# Reshaping an antibody against a Bacillales sterol carrier protein

The starting design is an antibody Fv that sits across the strands and adjoining loops of a sterol carrier protein from Bacillales. Every structure and effect on binding described here comes from computation rather than experiment.

Target sequence: MTVKETIMTVVDKMNKDPEGIQGMNTVYQFDIYGVGNHQLHLKNDSAEYLEEEASEANCIIQMSEENFVKLLEGNLNPTTAFMTGKLKVKGDLSLAIKLQNLLDRYR

Starting design: VH: QVQLVQSGAEVKKPGASVKVSCKASGYTSKFSDINWVRQAPGQGLEWMGEIQLNDAIAYYDEKFQGRVTMTRDTSISTAYMELSRLRSDDTAVYYCAREYFKNGNNFEYWGQGTTVTVSS VL: DIQMTQSPSFLSASVGDRVTITCRASQSLNARRAWYQQKPEKAPKRLIYKVTKLSSGVPSRFSGSGSGTEFTLTISSLQPEDFATYYCQQQGLRTATFGQGTKLEIK

Computed backbone of the complex, before any changes:
């Protein structure tokens, strides 16, 4: 599956059942090596995925396209990926941990 | 505006270590990364690694892994690069450069450079 | 490691000329691509970031473009102060890679 197809599965589930994102006002940025820099906006109890840098991000996750798809599919351990350098976090690390929990919930 | 001021020139013998400092003045966000780039005489720019100011996590280029250590002291707005087991081909100008990753990217501000000479 | 080939390595041109410097990579690059100008005994100065964006204070005769594996710096009308060495750069996951440089001399 493409990056967009994979992330939109998660985004659609968030919008159908927004309990896990209630009260969030967060911009995640994904710097996807070979693809581009995309953003996930979690606000107003909804999720929006943008294929551009529309605003400043609170947390930036950097990884290859292949590893990003694996992460979204549950086929990459995020702690191991962080420790081995397959995933790099810039900004607020607590938001990266929150994202991991959201992916577990909405995958 | 940000200014990066580096420590002065160093002359070292092979096998020694050198520690270069990079002090930031002006506004410095916790979302800044300090990158280290060196340039041997007559050569191009070579990235060595980076340190994230907010959590002290460092990433090193494979070429320098095991010989380089990057640290910071946020109380005095200073980053450090230490290179050990120096060789004559480590002779270069060493630059620090700041990346503010939330809105700019790439190395917007550069220090003045620190000349390190390794002579046998 | 990403291989970056910058061309030409050496360029001689007259004031008023249009010059183009190209950087090619061994694989697709993300959006974090930049161009730097370096004058003798000075630190590099960022001209272009995010492929096309001018840094503050950079004259509009400088422009950037590119996609996928290739990106360019163009100087539309060369001025005497543009004598310098130019470097392309990309930022990957665990490394930043510079091109080998282009020395631009004024005829």
């Amino acid at each position: 599956m493409t990056v967009k197809e994979t992330i939109m599965t998660v985004v659609d589930k968030m919008n159908k059942d927004p309990e896990g994102i209630q009260g969030m006002n967060t911009v995640y940025q994904f710097d996807i090596y070979g693809v581009g820099n995309h953003q996930l906006h979690l606000k107003n109890d909804s999720a929006e995925y943008l294929e551009e840098e529309a605003s400043e991000a609170n947390c930036i996750i950097q990884m290859s396209e292949e590893n990003f798809v694996k992460l979204l599919e549950g086929n990459l351990n995020p702690t191991t990926a962080f420790m081995t350098g397959k995933l790099k976090v810039k900004g607020d690390l607590s938001l990266a941990i929150k994202l991991q929990n959201l992916l577990d919930r909405y995958r | 505006q940000v200014q990066l001021v580096q420590s002065g020139a160093e002359v070292k013998k092979p096998g020694a270590s050198v520690k270069v400092s990079c002090k930031a003045s002006g506004y410095t966000s916790k979302f800044s990364d300090i990158n280290w780039v060196r340039q041997a005489p007559g050569q191009g720019l070579e990235w060595m690694g980076e340190i994230q100011l907010n959590d002290a996590i460092a990433y090193y280029d494979e070429k320098f892994q095991g010989r380089v250590t990057m640290t910071r002291d946020t109380s005095i707005s200073t980053a450090y690069m230490e290179l050990s087991r120096l060789r004559s081909d480590d002779t270069a100008v060493y630059y620090c450069a700041r990346e503010y990753f939330k809105n700019g990217n790439n190395f917007e501000y550069w220090g003045q450079g620190t000349t390190v000479t390794v002579s046998s | 490691d990403i291989q970056m080939t910058q061309s030409p390595s050496f360029l001689s041109a007259s004031v008023g000329d249009r010059v183009t410097i190209t950087c090619r990579a061994s694989q697709s690059l993300n959006a974090r691509r930049a161009w730097y100008q370096q004058k003798p005994e000075k630190a590099p100065k960022r001209l272009i970031y995010k492929v096309t964006k001018l840094s503050s204070g950079v004259p509009s005769r400088f422009s950037g473009s590119g996609s996928g594996t290739e990106f360019t710096l163009t100087i539309s009308s060369l001025q005497p102060e543009d004598f310098a060495t130019y470097y392309c750069q990309q930022q990957g996951l665990r490394t930043a890679t510079f091109g080998q440089g282009t020395k631009l001399e004024i005829k």

HC and LC mark the antibody's heavy and light chains, each numbered sequentially. HC Asp33, Glu50 and Glu99 form salt bridges with target Lys90, and HC Glu50 also reaches target Lys88. LC Arg32 and Lys50 pair with target Asp31 and Glu53, respectively. Each design is compared with the baseline, the best one so far.

## LC R32L

What happens when leucine replaces this CDR-L1 arginine? The modelled interface holds level, and the baseline stays. A salt bridge to target Asp31 gives way to packing against target Tyr33. The pose shifts too, with gains and losses that may cancel.

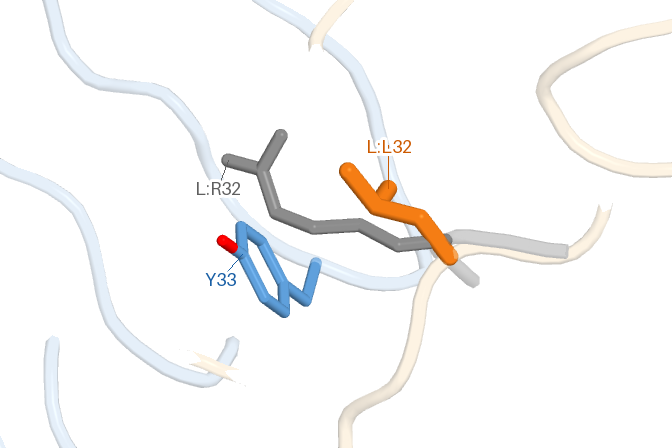
LC R32L beside target Tyr33, with the old side chain gray, the new one orange and the target blue. Dashes in these pictures mark polar contacts in a single prediction; the text counts only contacts that most of the models share.

## HC K102V

Can valine stand in for lysine in CDR-H3? The modelled interface deteriorates. The lysine rests against target Glu56, where its positive charge may help, but the variant cannot be placed reliably, leaving the cause uncertain.

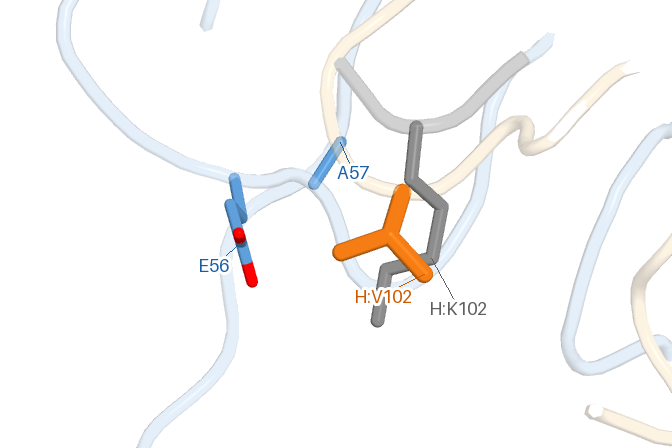
HC K102V with target Glu56 and Ala57.

## LC A31T

Does threonine at this CDR-L1 position matter? The modelled interface is essentially unchanged, so alanine stays. Both side chains only graze target Asn37, and the added hydroxyl finds no steady partner.

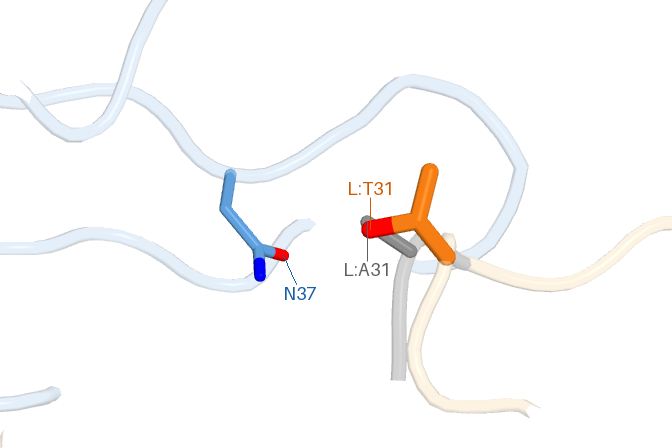
LC A31T with target Asn37.

## HC Y59F

What does removing a hydroxyl in CDR-H2 do? It makes the modelled interface deteriorate. Tyrosine lies against target Lys88, while phenylalanine yields no dependable pose despite keeping the ring. That suggests a role for the hydroxyl.

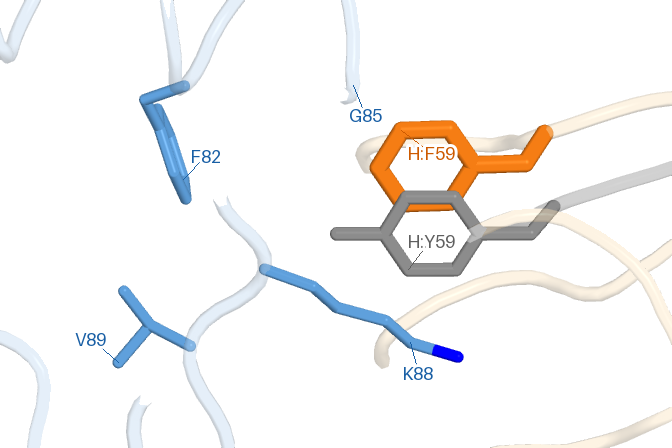
HC Y59F with target Phe82, Gly85, Lys88 and Val89.

## LC L29D

How does aspartate fare in place of this CDR-L1 leucine? The modelled interface improves, making this the baseline. Leucine brushes target Tyr33 and Gly34, while aspartate has no stable contact here. The benefit may be indirect: the pose shifts, bringing HC Phe31 against target Ala57, Ile60 and Lys90.

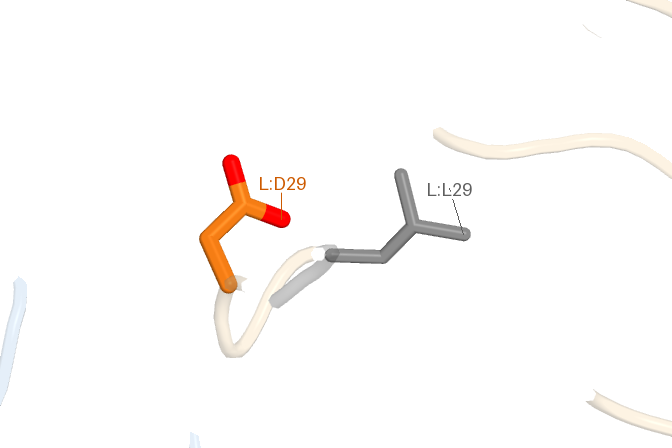
LC L29D, with the old binder overlaid on the new pose.

## HC D33S, D55N, F101W and G104I

What comes of changing all three heavy-chain loops together? The modelled interface improves, and all four substitutions carry forward.

HC Ser33 gives up the aspartate's salt bridges to target Lys88 and Lys90. HC Asn55 hydrogen-bonds to the backbone of target Gly91, where aspartate only skimmed target Val89. HC Trp101 and Ile104 just reach target Glu53, replacing residues that had no steady contact. Elsewhere, HC Ser29 gains a hydrogen bond to target Glu56. No single substitution can take the credit.

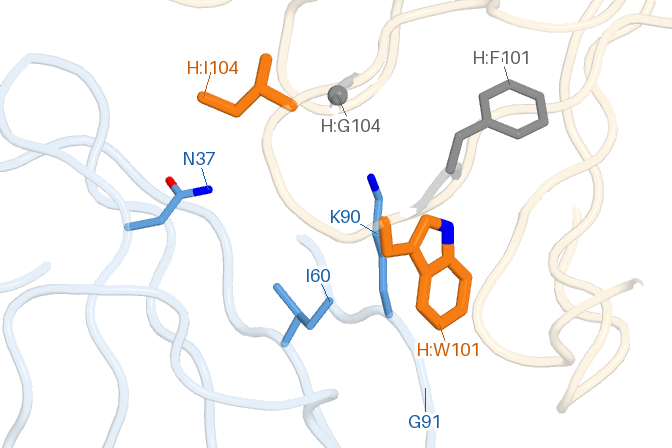
HC F101W and G104I with target Asn37, Ile60, Lys90 and Gly91.

## HC W101R

Can arginine replace the new CDR-H3 tryptophan? The modelled interface deteriorates sharply. The light touch on target Glu53 disappears, as do hydrogen bonds from HC Ser29 to target Glu56 and from HC Asn54 to target Gly91. The rigid ring may help position neighbouring loops.

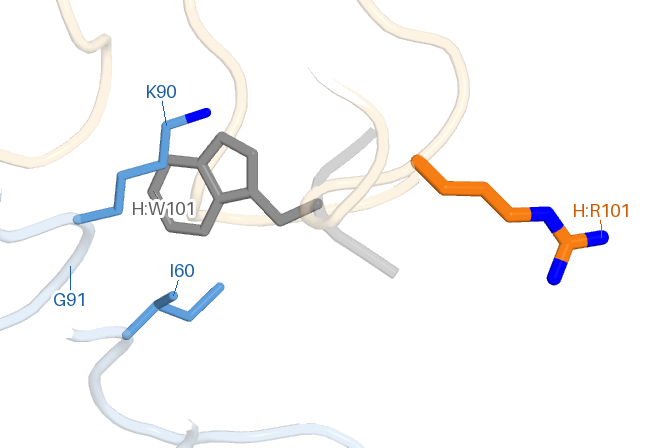
HC W101R with target Ile60, Lys90 and Gly91.

## HC W101Y

What about another aromatic residue there? With tyrosine, the modelled interface deteriorates. The ring settles against target Glu56 instead of grazing Glu53, and HC Ser29 loses its hydrogen bond. Aromatic character alone seems insufficient.

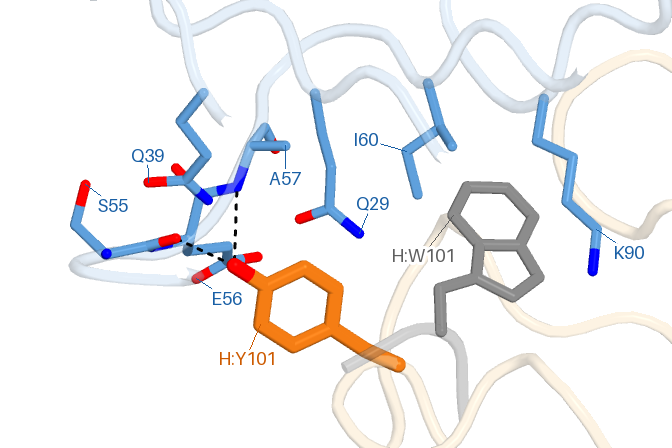
HC W101Y with target Ser55, Glu56, Ala57 and Ile60.

## HC W101Q

Would neutral, polar glutamine suit the position? The modelled interface deteriorates, so tryptophan stays. Glutamine makes only glancing contact with target Ile60 and Lys90. The HC Ser29 bond goes again, along with one from LC Arg32 to target Asn37.

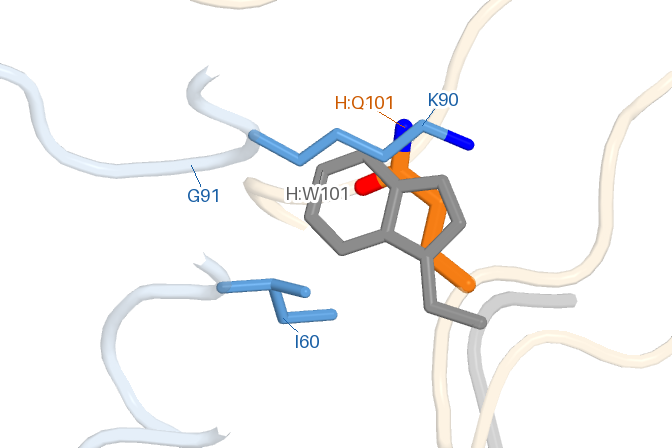
HC W101Q with target Ile60, Lys90 and Gly91.

## HC Y100T, N103S and I104T with LC R33L

How do three small polar residues in CDR-H3 combine with a leucine in CDR-L1? The modelled interface stays about the same, and none is kept. HC Thr104 gains a hydrogen bond to target Asp31, but HC Ser103 lacks the asparagine's backbone bond to target Glu53, and LC Leu93 loses its own to target Lys88. These changes may offset each other. The other two positions have no steady contact before or after.

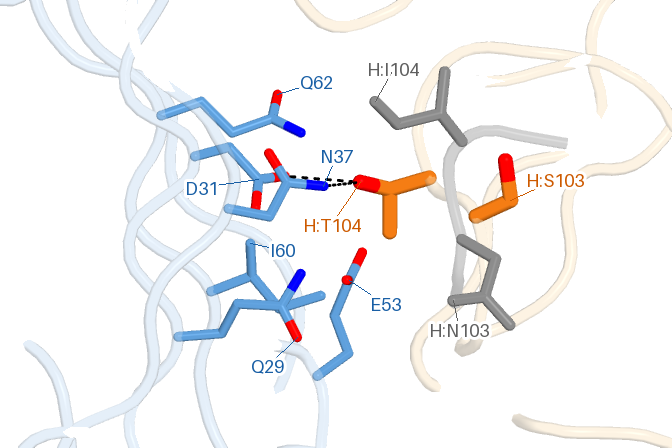
HC I104T and N103S with target Asp31, Glu53 and nearby residues.

## HC F31V

What follows from shrinking this CDR-H1 side chain? The modelled interface improves greatly, giving a new baseline. Phenylalanine leans on target Asn58, whereas valine nestles against target Ile60 and Lys90. Its compact shape probably suits the nonpolar surface formed by isoleucine and the lysine's carbon chain. HC Trp101 also gains packing against target Glu53, although HC Asn54 lets go of target Gly91.

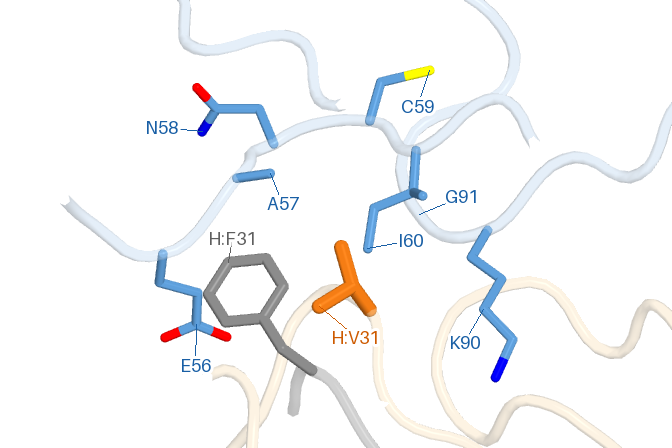
HC F31V with target Asn58, Ile60, Lys90 and their neighbours.

## HC W101N with LC D29Y, R32H and L93D

How does the design respond to substitutions across CDR-H3, L1 and L3? The modelled interface deteriorates severely.

HC Asn101 loses the tryptophan's packing along target Glu53 to Glu56. LC Tyr29 and His32 keep only faint contacts where their predecessors hydrogen-bonded to target Gly34, Ile32 and Asn37. LC Asp93 scarcely reaches target Tyr33, while leucine also lay against target Gln62, Met63, Lys86 and Lys88. Charge may be unwelcome in that spot, but the four effects cannot be separated.

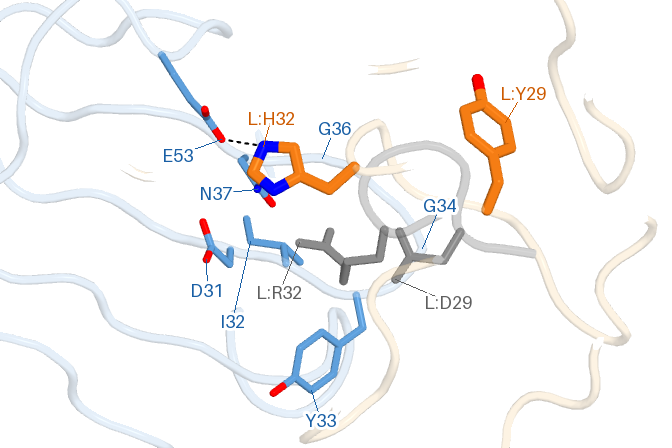
LC R32H and D29Y with target Ile32, Tyr33, Gly34 and Asn37.

## HC W101R alongside HC Val31

Does arginine behave differently on this baseline? The modelled interface again deteriorates, though less steeply. Tryptophan covers the target loop from Glu53 to Glu56, while arginine merely brushes Glu56. Complementary charge apparently cannot replace a broad, flat ring.

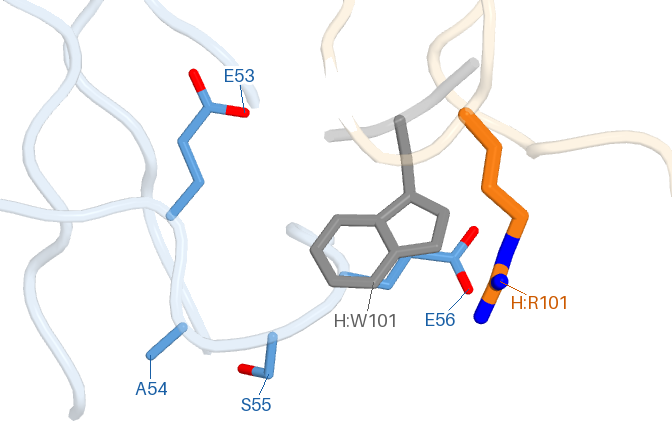
HC W101R with target Glu53, Ala54, Ser55 and Glu56.

## LC D29R

What if this CDR-L1 charge is reversed? The modelled interface deteriorates markedly. In the baseline, aspartate now rests on target Tyr33 and Gly34 and hydrogen-bonds to the latter's backbone. Arginine keeps none of this, perhaps because it is too long, and the pose shifts, separating HC Val31 from target Ile60.

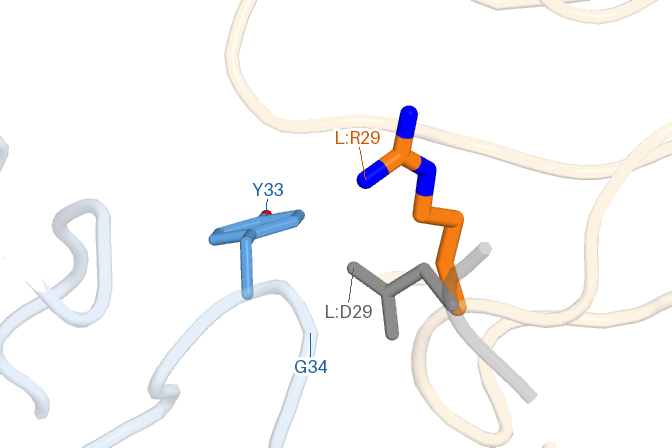
LC D29R with target Tyr33 and Gly34.

## HC S29R

Is arginine a match for this CDR-H1 position? The modelled interface deteriorates. Serine hydrogen-bonds to target Glu56, but arginine finds no lasting partner, suggesting that reach matters more than charge. HC Thr28 picks up that glutamate, yet HC Ser33 and Gln52 lose bonds to target Lys90 and Gly91, respectively.

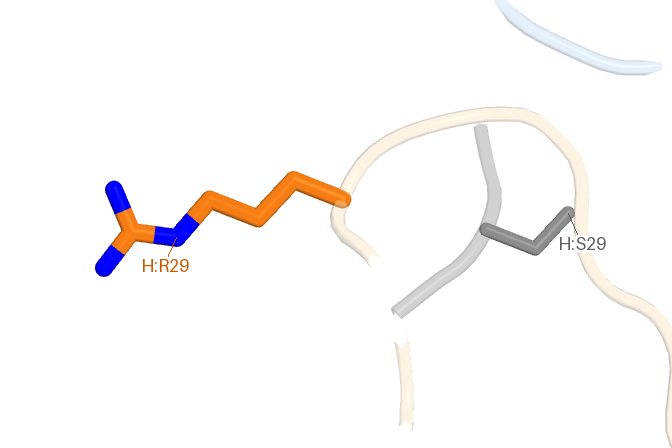
HC S29R, with the old binder overlaid on the new pose.

## HC A56G and I57F with LC R33L and Q91G

What do these CDR-H2, L1 and L3 substitutions do together? The modelled interface deteriorates. HC Phe57 packs against target Phe82 and target Leu93, where isoleucine only grazed target Val89. The other three positions have little or no contact either way. However, LC Asp29 and Arg32 lose their hydrogen bonds to the target backbone, which may outweigh the added packing.

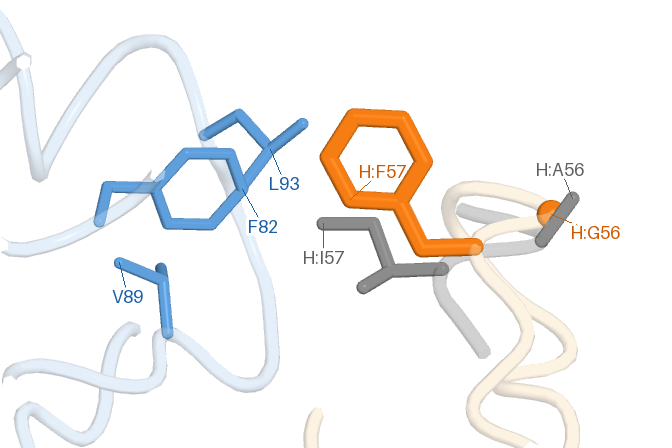
HC I57F and A56G with the target's Phe82, Val89 and Leu93.

## HC E99R

Can the base of CDR-H3 take a positive charge? The modelled interface deteriorates badly. Glutamate forms a salt bridge with target Lys90, which arginine would probably repel, though the variant gives no trustworthy pose to confirm this.

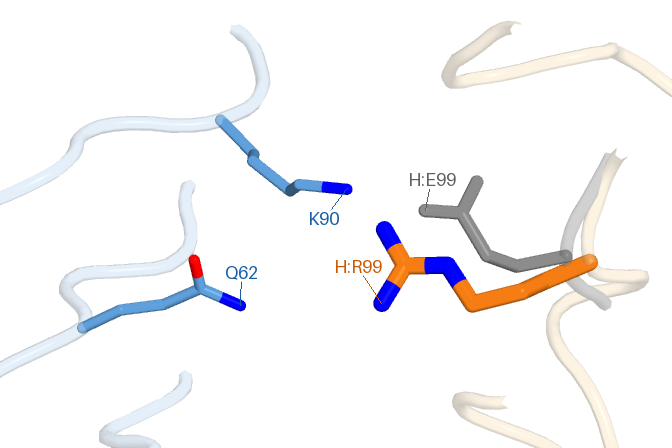
HC E99R overlaid on the baseline pose, with target Gln62 and Lys90.

## HC E50P

How does proline fare at the start of CDR-H2? A large deterioration of the modelled interface follows, and the pose becomes uncertain. Glutamate bridges target Lys88 and Lys90. Proline offers no charge to either and may also distort the antibody's backbone.

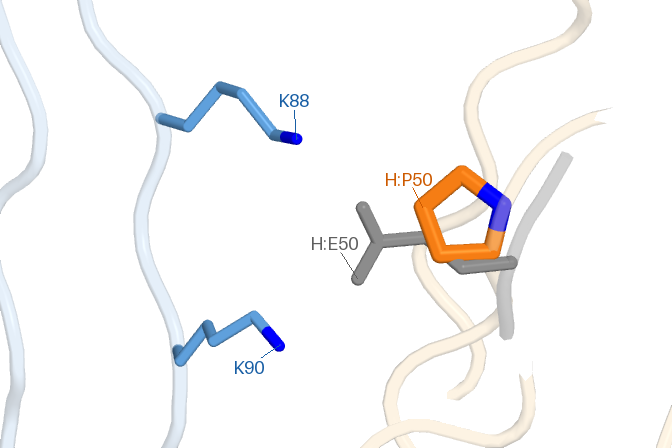
HC E50P overlaid on the baseline pose, with target Lys88 and Lys90.

## What this target wants from a binder

The best design is the one reached with HC F31V, which also carries LC L29D and HC D33S, D55N, F101W and G104I. Its interface is confidently modelled and greatly improved over the start.

Final design: VH: QVQLVQSGAEVKKPGASVKVSCKASGYTSKVSSINWVRQAPGQGLEWMGEIQLNNAIAYYDEKFQGRVTMTRDTSISTAYMELSRLRSDDTAVYYCAREYWKNINNFEYWGQGTTVTVSS VL: DIQMTQSPSFLSASVGDRVTITCRASQSDNARRAWYQQKPEKAPKRLIYKVTKLSSGVPSRFSGSGSGTEFTLTISSLQPEDFATYYCQQQGLRTATFGQGTKLEIK

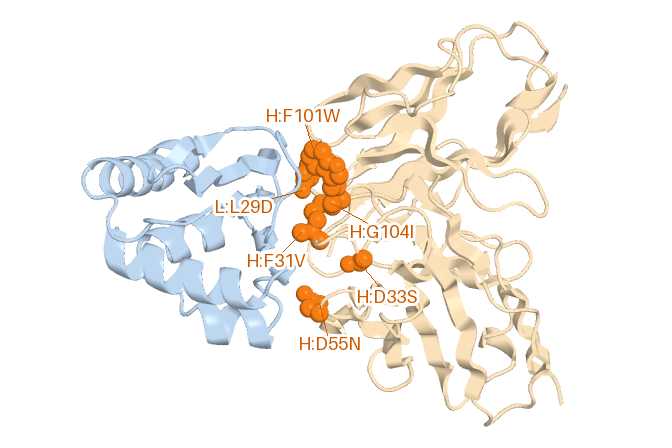
The final complex, with the target pale blue, the binder pale orange and substituted side chains as orange spheres.

The predictions favor acidic side chains at HC 50 and 99, facing the target's Lys88 and Lys90 patch. Beside them, HC Tyr59 packs against target Lys88 and joins HC Gln52 and Asn55 in hydrogen-bonding to the backbone at target Val89 and Gly91.

Around that core, they favor compact valine at HC 31 against target Ile60, broad tryptophan at HC 101 along target Glu53 to Glu56, and small, polar serine at HC 29. On the light chain, the favored design sets Asp29 and Arg32 around target Tyr33, pairs LC Lys50 with target Glu53, and packs hydrophobic LC Leu93 near target Met63.

The predictions argue against removing the central glutamates, the HC Tyr59 hydroxyl or HC Lys102. They also disfavor arginine at HC 29, HC 101 and LC 29: even beside the target's acidic loop, fit appears to count for more than added positive charge.